The target is a DUF1894 domain-containing protein.

Target sequence: MAEPSFTIPVRPTRTYPYSGGVEYEGETLFRLVPDAERSNDDLADLVETVLAAGPYRYGDFLNLPMALYLVRDEETHDVFRVSIRSGCIRFHVLPETDSEGLRAMYERIDDRTDVDWQVECETSEQ

Starting antibody Fv, numbered sequentially along each chain: VH: EVQLVESGGGLVQPGGSLRLSCAASGFSIIIGSIHWVRQAPGKGLEWVASIFIVEALISYADSVKGRFTISADTSKNTAYLQMNSLRAEDTAVYYCARYDFGFWKSKNGDRYEFYWGQGTLVTVSS VL: DIQMTQSPSSLSASVGDRVTITCRASQSISNYLAWYQQKPGKAPKLLIYSATTLQSGVPSRFSGSRSGTDFTLTISSLQPEDFATYYCQQFNSIPLTLTFGQGTKVEIK

Structure prediction before any mutation:
Amino acid sequence: MAEPSFTIPVRPTRTYPYSGGVEYEGETLFRLVPDAERSNDDLADLVETVLAAGPYRYGDFLNLPMALYLVRDEETHDVFRVSIRSGCIRFHVLPETDSEGLRAMYERIDDRTDVDWQVECETSEQ
Amino acid sequence: EVQLVESGGGLVQPGGSLRLSCAASGFSIIIGSIHWVRQAPGKGLEWVASIFIVEALISYADSVKGRFTISADTSKNTAYLQMNSLRAEDTAVYYCARYDFGFWKSKNGDRYEFYWGQGTLVTVSS
Amino acid sequence: DIQMTQSPSSLSASVGDRVTITCRASQSISNYLAWYQQKPGKAPKLLIYSATTLQSGVPSRFSGSRSGTDFTLTISSLQPEDFATYYCQQFNSIPLTLTFGQGTKVEIK
Repeated sequence: MAEPSFTIPVRPTRTYPYSGGVEYEGETLFRLVPDAERSNDDLADLVETVLAAGPYRYGDFLNLPMALYLVRDEETHDVFRVSIRSGCIRFHVLPETDSEGLRAMYERIDDRTDVDWQVECETSEQ
Repeated sequence: EVQLVESGGGLVQPGGSLRLSCAASGFSIIIGSIHWVRQAPGKGLEWVASIFIVEALISYADSVKGRFTISADTSKNTAYLQMNSLRAEDTAVYYCARYDFGFWKSKNGDRYEFYWGQGTLVTVSS
Repeated sequence: DIQMTQSPSSLSASVGDRVTITCRASQSISNYLAWYQQKPGKAPKLLIYSATTLQSGVPSRFSGSRSGTDFTLTISSLQPEDFATYYCQQFNSIPLTLTFGQGTKVEIK
């Protein structure tokens, strides 16, 4: 088993533009790529099973045409997003996200399947 | 212990401005929603504005759109209501509140926290 | 926007009476309805959430029920401390809006 670090190279920051709302600057995204092709529905079921059994509060508050959860780990106090798209599970880093929280969720996902995961990091810098 | 404390109310002339503060303790405003609700003397409760910081969602009642702006400073765990172009009908006690009914799932069910502040009086009079 | 029509606007009752207050939503709001009690000079106090669930520390004489878009708060045997104004309130997570009923003042007969 690979031991992904989930080191966060670009920590997003929140800004409050005059036009209203909340905006994020900077982005780090981790993609969990299964070694064998999986449908988005299968991955969503896996993620929901982990969320429902773990120390999480979670919800899909944006009503988008894809699964996008806001997650709070009640043990580590980490806050991050989890989405499923294009046969991958995605961890979206927020200002409150530490590597420990991401690693804990990754381990719970990995424990529930025989899948070998490749963890890829994407960033968007200014 | 969870608390919400409003401040910044006072007497102001029509057309004037005030900024209300809602200082939260015992929970993080980042992961919940904060709401401003007002009550004119002898009248019922009226929703004014809401913010859900992590999801970048902000909503206003029609009666205040374009005049009021809700915002937050997460480093101070505080939400704000900037009130401009004040009118006599804006005279009220202003409460901040946290509601999380049915928004979050967890293995412990859909229980969540509900809190009101004690209110701050705004009087708009010439 | 969802409108909440609350009735009656006021009522007079005696200690020991059964009191019923109703709220009608202009469209379906599922169970996303709360009932509050408010006394003069005080912030509202949550009685019931999710239409029927009693908040911790609230006496069992309070109950909530739902039939479609009609919601009811019942006080089975009115006590002296129950003379107050009662509000129903709906909420949506998307859009992030709240709507209150007009209130029901419960007074001593």

All structures and binding outcomes here are computational predictions, and none has been measured.

## Mutant 1: positions 54 and 111

Heavy-chain V54, in CDR-H2, packs against target L70 and hydrogen-bonds through its backbone to Y24 and R81. Heavy-chain R111, in CDR-H3, has no steady contact. What follows from V to G at position 54 and R to V at position 111?

Result: Predicted affinity is higher, and this mutant becomes the parent. G54 keeps the bond to R81, heavy-chain I53 takes over bonding to Y24, and V111 packs against target R57. Removing a positive charge near R57 may help, though neither substitution is tested alone.

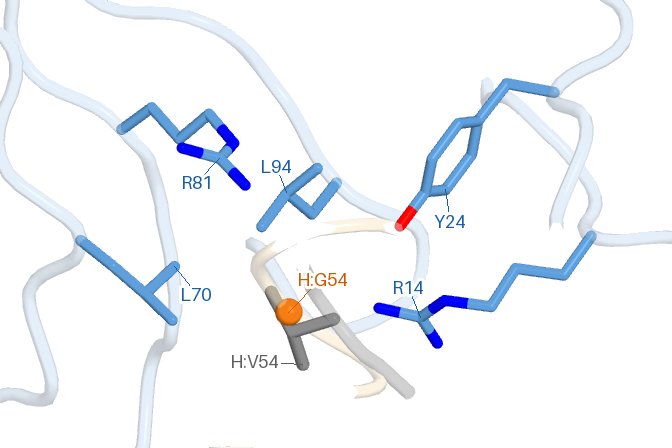
Heavy-chain V to G at position 54 near target Y24, L70 and R81, with the old side chain gray, the new orange and target residues blue. Throughout, dashed lines are the polar contacts of just the one model drawn; a bond that most other predictions lack is treated as absent in the text.

## Mutant 2: positions 28 and 106

Heavy-chain S28, in CDR-H1, grazes target R72, while heavy-chain S106, in CDR-H3, brushes Y56 and Y58. How does S to I at both positions fare?

Result: The pair is predicted to destabilize the complex and is dropped. I28 packs against R72, I106 only skims Y58, and heavy-chain I53 loses its bond to Y24. These peripheral sites may suit polar side chains better than greasy ones.

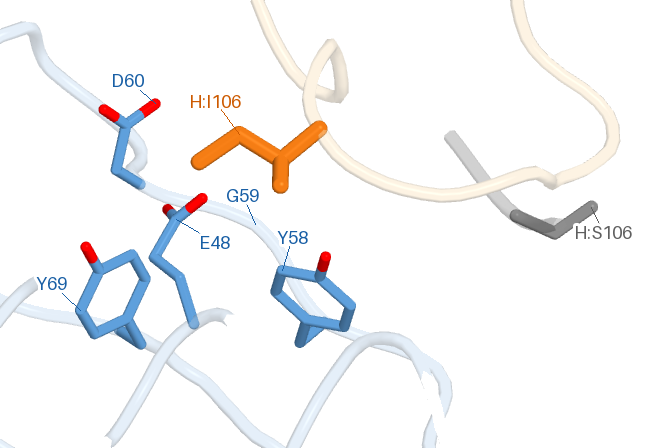
Heavy-chain S to I at position 106 near target Y58 and D60, with the old binder overlaid on the new pose.

## Mutant 3: positions 51 and 56

In CDR-H2, heavy-chain I51 rests on target Y16 and V22, and heavy-chain A56 on V22. What comes of I to V at position 51 and A to G at position 56?

Result: The change is predicted to be neutral, so the parent stays. V51 has no steady contact, G56 grazes V22 and R81, and backbone bonds to Y16 and Y24 disappear. Those contacts seem dispensable, although new packing of heavy-chain S28 on R72 may compensate.

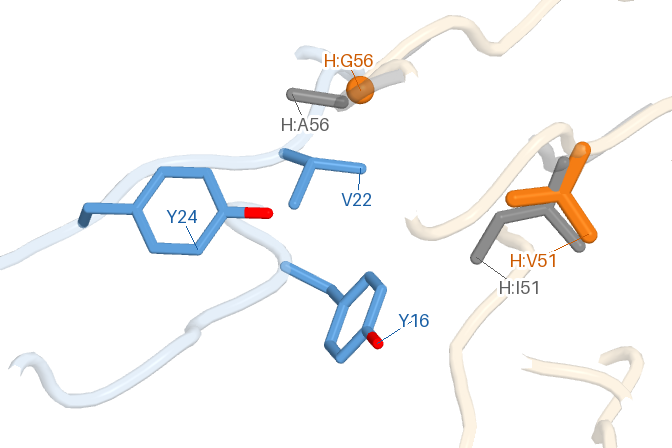
Heavy-chain I to V at position 51 and A to G at position 56, with target Y16, V22 and Y24.

## Mutant 4: positions 30 and 54

Heavy-chain I30, in CDR-H1, contacts target V79 and E96, and the heavy-chain G54 backbone bonds to R81. What do I to L at position 30 and G to D at position 54 do?

Result: This mutant is predicted to bind worse and is set aside. L30 keeps the same partners. D54 forms a salt bridge with target R14, but also lies against hydrophobic L70 and near negative E96. Charge repulsion and the cost of stripping water from the carboxylate may outweigh the bridge.

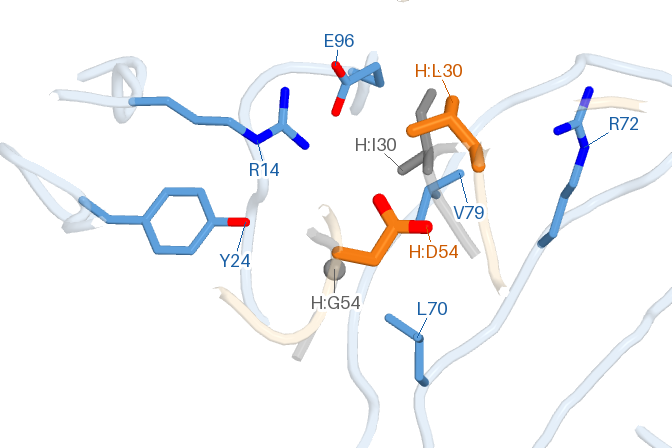
Heavy-chain I to L at position 30 and G to D at position 54, with target R14, L70, V79 and E96.

## Mutant 5: positions 103 and 105

In CDR-H3, heavy-chain F103 packs on target F61. Heavy-chain K105 packs on Y58 and forms a backbone-to-backbone hydrogen bond with it. How does the complex respond to F to S at position 103 and K to R at position 105?

Result: Predicted affinity is lower, and the parent is retained. R105 preserves the Y58 contacts and adds a salt bridge with target E48. S103 still touches F61, but it offers far less nonpolar surface than a ring, a plausible source of the loss.

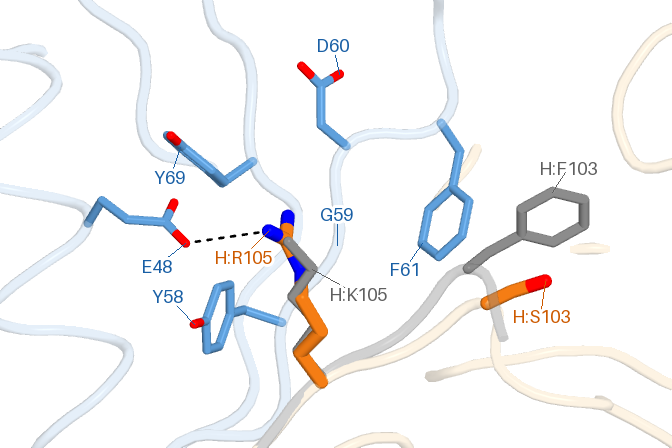
Heavy-chain F to S at position 103 and K to R at position 105, with target E48, Y58 and F61.

## Mutant 6: positions 28 and 106

Heavy-chain S28 and S106 still only brush the target, at R72 and at Y56 and Y58 respectively. What about S to D at position 28 and S to T at position 106?

Result: The pair is predicted to be beneficial and is carried forward. D28 forms a salt bridge with R72, T106 packs on target R57, and heavy-chain G66 gains a backbone bond to Y18. Unlike isoleucine, both replacements add contact while remaining polar, which may explain the difference.

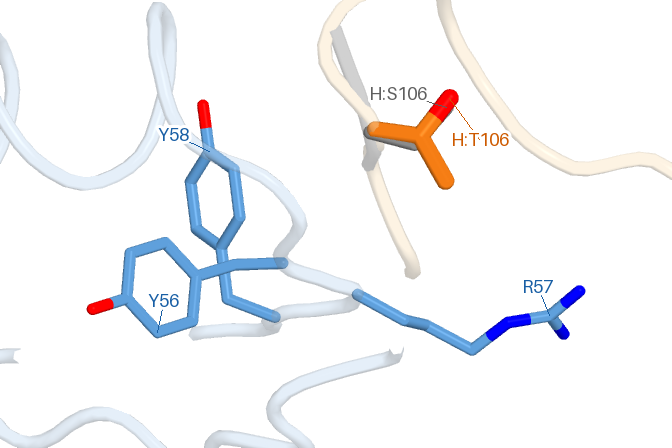
Heavy-chain S to T at position 106, with target Y56, R57 and Y58.

## Mutant 7: positions 54 and 58

Heavy-chain G54 bonds to target R81, and heavy-chain I58, in CDR-H2, lies on G21 and V22. What happens with G to D at position 54 and I to P at position 58?

Result: The substitutions are predicted to be deleterious, and neither is kept. D54 bridges to target R14 and R81 and hydrogen-bonds to Y24, yet sits against L70 and L94. P58 only grazes G21, and heavy-chain I53 loses its R14 and Y24 contacts. Burying a charge could be costly, as could proline's constraint on the backbone.

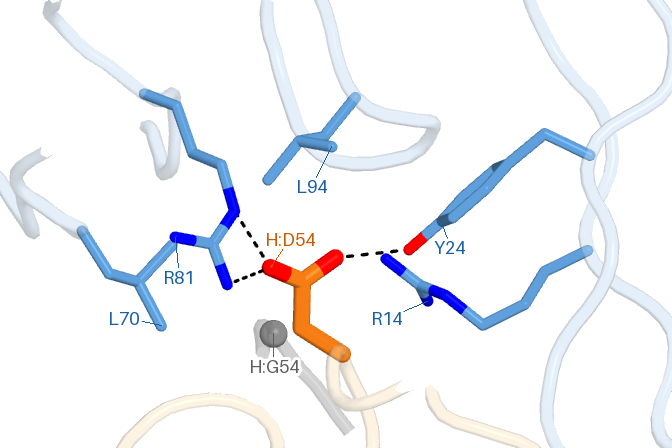
Heavy-chain G to D at position 54 among target R14, Y24, L70, R81 and L94.

## Mutant 8: positions 30 and 55

Heavy-chain I30 touches target V79 and E96. Heavy-chain E55, in CDR-H2, packs on F61 and bonds through its backbone to R81. What is the effect of I to V at position 30 and E to A at position 55?

Result: This pair is predicted to stabilize the complex, making it the new parent. V30 keeps E96 and A55 keeps F61. Heavy-chain F52 shifts from F61 to L70, while heavy-chain F103 gains G59. Removing a carboxylate from beside an aromatic ring may favor this repacking, though V30 could also contribute.

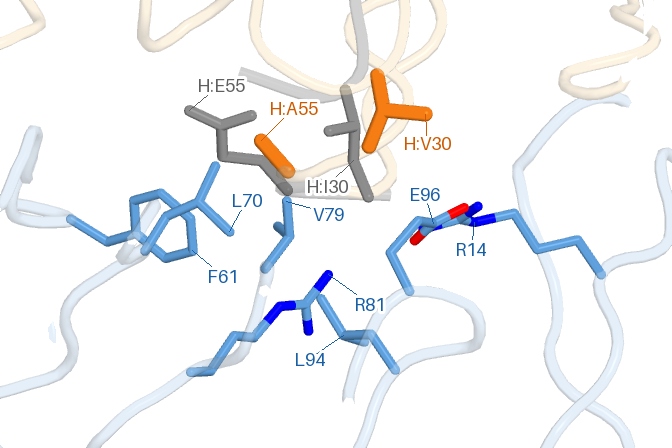
Heavy-chain I to V at position 30 and E to A at position 55, with target F61, V79, R81 and E96.

## Mutant 9: positions 57 and 95

Heavy-chain L57, in CDR-H2, grazes target V22, and light-chain P95, in CDR-L3, has no steady contact. Where do heavy-chain L to K at position 57 and light-chain P to L at position 95 lead?

Result: The mutant is predicted to bind worse, leaving the parent in place. K57 hydrogen-bonds to the target F61 backbone, and L95 remains out of steady contact. Heavy-chain A55 loses F61, and heavy-chain F103 loses G59 and L70. Either the lysine or the loss of a loop-shaping proline might disturb that packing.

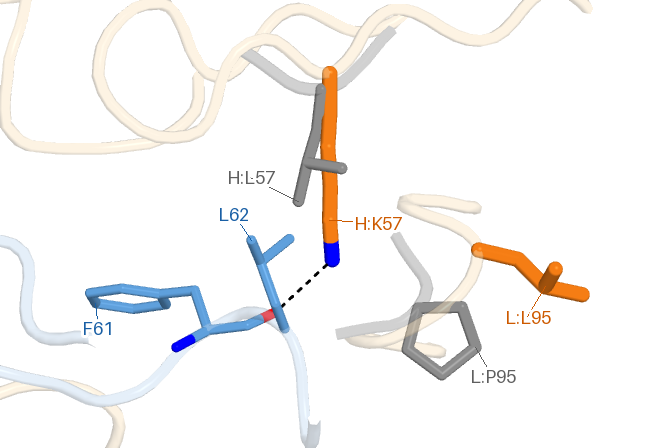
Heavy-chain L to K at position 57 and light-chain P to L at position 95, with target F61 and L62.

## Mutant 10: positions 56 and 58

Heavy-chain A56 and I58 both rest on target V22, and I58 also on G21. How do A to L at position 56 and I to Q at position 58 compare with the parent?

Result: Predicted affinity falls, so both are discarded. L56 reaches target Y24 as well as V22, and Q58 bonds to the G21 backbone. However, heavy-chain G54 loses its bond to R81, and heavy-chain F103 leaves L70. The bulkier leucine may push CDR-H2 out of position.

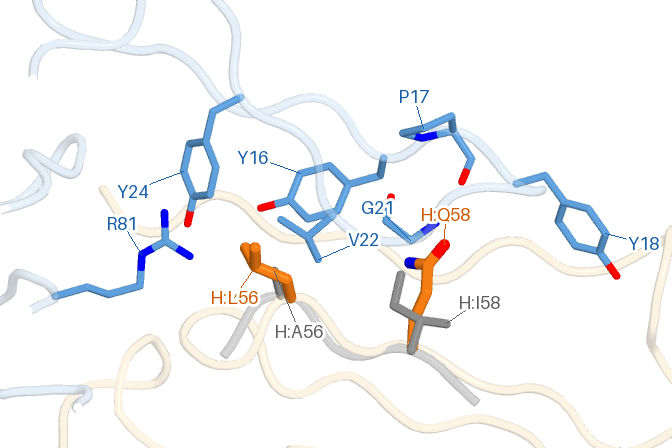
Heavy-chain A to L at position 56 and I to Q at position 58, with target G21, V22, Y24 and R81.

## Mutant 11: positions 31 and 51

Heavy-chain I31, in CDR-H1, nestles against target R57, R72 and V79, while heavy-chain I51 contacts Y16 and V22. What do I to W at position 31 and I to Y at position 51 bring?

Result: Together they are predicted to destabilize the complex, and the parent stands. W31 retains both arginines but loses V79. Y51 hydrogen-bonds to Y16 but loses V22. Large rings may fit these sites less closely than compact, branched side chains.

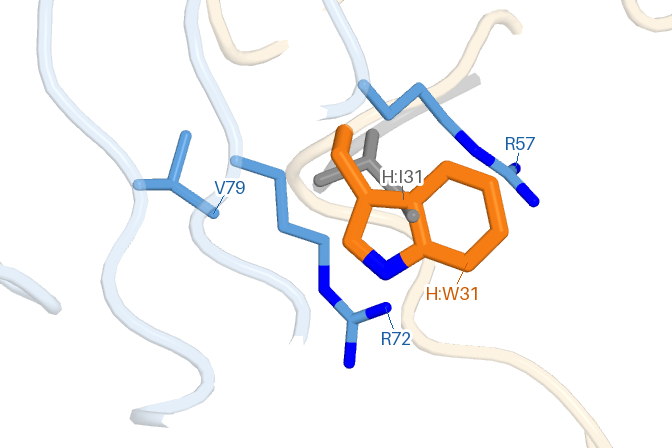
Heavy-chain I to W at position 31, with target R57, R72 and V79.

## Mutant 12: positions 28 and 58

Heavy-chain D28 forms a salt bridge with target R72, and heavy-chain I58 covers G21 and V22. What follows from D to S at position 28 and I to T at position 58?

Result: Predicted affinity is about the same, and the parent is kept. S28 has no steady contact, while T58 packs on G21 and bonds to its backbone. Either the salt bridge matters little or the new hydrogen bond offsets its loss.

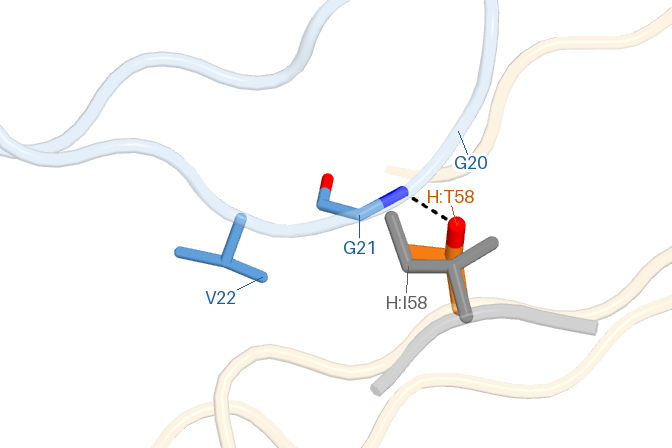
Heavy-chain I to T at position 58, with target G20, G21 and V22.

## Mutant 13: positions 54 and 56

Heavy-chain G54 bonds to target R81, and heavy-chain A56 touches V22. How does G to V at position 54 fare alongside A to G at position 56?

Result: The combination is predicted to be neutral and is not adopted. V54 keeps the R81 bond and packs on target L70 and V79, while heavy-chain F52 loses L70. G56 grazes V22 and R81. Glycine thus seems unnecessary at 54 in this setting, hinting that V111 contributed to mutant 1's gain.

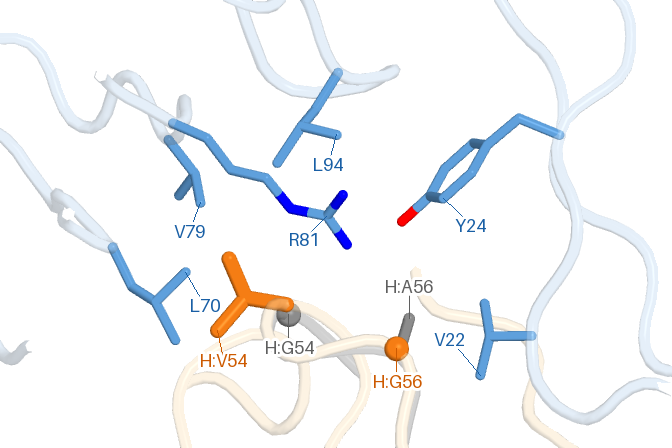
Heavy-chain G to V at position 54 and A to G at position 56, with target V22, L70, V79 and R81.

## Mutant 14: positions 56 and 104

Heavy-chain A56 sits on target V22, and heavy-chain W104, in CDR-H3, spans R57, Y58 and L70. What comes of A to I at position 56 and W to Q at position 104?

Result: This mutant is predicted to bind worse and is dropped. I56 contacts target V22 and Y24, but Q104 retains only R57. Losing tryptophan's broad surface is a likely cost, and extra bulk at 56 may add to it.

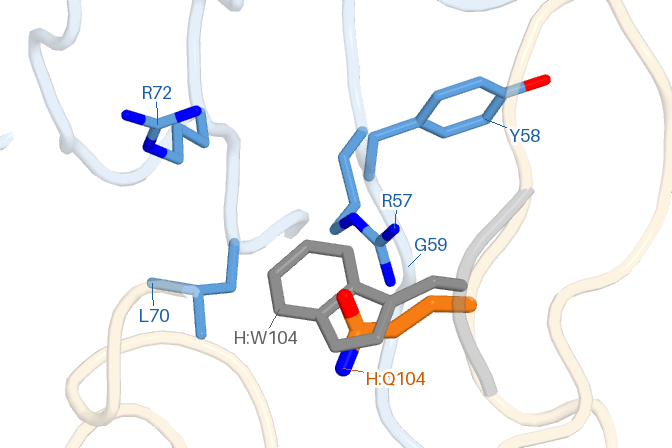
Heavy-chain W to Q at position 104, with target R57, Y58 and L70.

## What the predictions favor

The best design is mutant 8, predicted to bind far better than the start, with a confidently modelled interface. It carries heavy-chain D28, V30, G54, A55, T106 and V111.

Its sequence: VH: EVQLVESGGGLVQPGGSLRLSCAASGFDIVIGSIHWVRQAPGKGLEWVASIFIGAALISYADSVKGRFTISADTSKNTAYLQMNSLRAEDTAVYYCARYDFGFWKTKNGDVYEFYWGQGTLVTVSS VL: DIQMTQSPSSLSASVGDRVTITCRASQSISNYLAWYQQKPGKAPKLLIYSATTLQSGVPSRFSGSRSGTDFTLTISSLQPEDFATYYCQQFNSIPLTLTFGQGTKVEIK

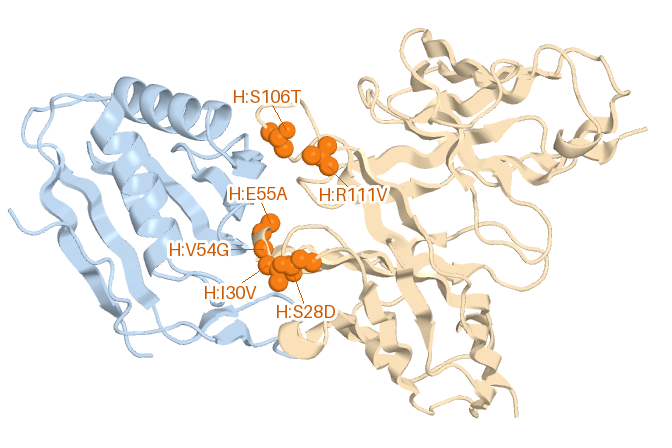
The whole final complex, with the target pale blue, the binder pale orange and side chains that differ from the start as orange spheres.

The heavy chain carries nearly all of the interface, with light-chain I94 adding a contact to target F61. Because substitutions come in pairs, preferences at single positions are inferences.

In CDR-H3, the predictions favor aromatic F103 and W104 over the target's R57 to G59 strand and L70. They also favor threonine at 106 and uncharged valine at 111 beside target R57, with the heavy-chain K105 backbone bonded to Y58.

In CDR-H2, they favor glycine or valine at 54, bonded through the backbone to target R81, alanine at 55 against F61, and alanine or glycine at 56 beside V22. Heavy-chain position 58 accepts isoleucine or threonine. In CDR-H1, compact V30 and I31 fit well, and D28 suits target R72 without appearing essential.

The predictions argue against aspartate at heavy-chain 54, bulk at 56, large rings at 31 and 51, and polar replacements for the aromatics at 103 and 104. An added salt bridge or hydrogen bond is not enough to raise predicted affinity here, and preserving close nonpolar packing appears to matter more.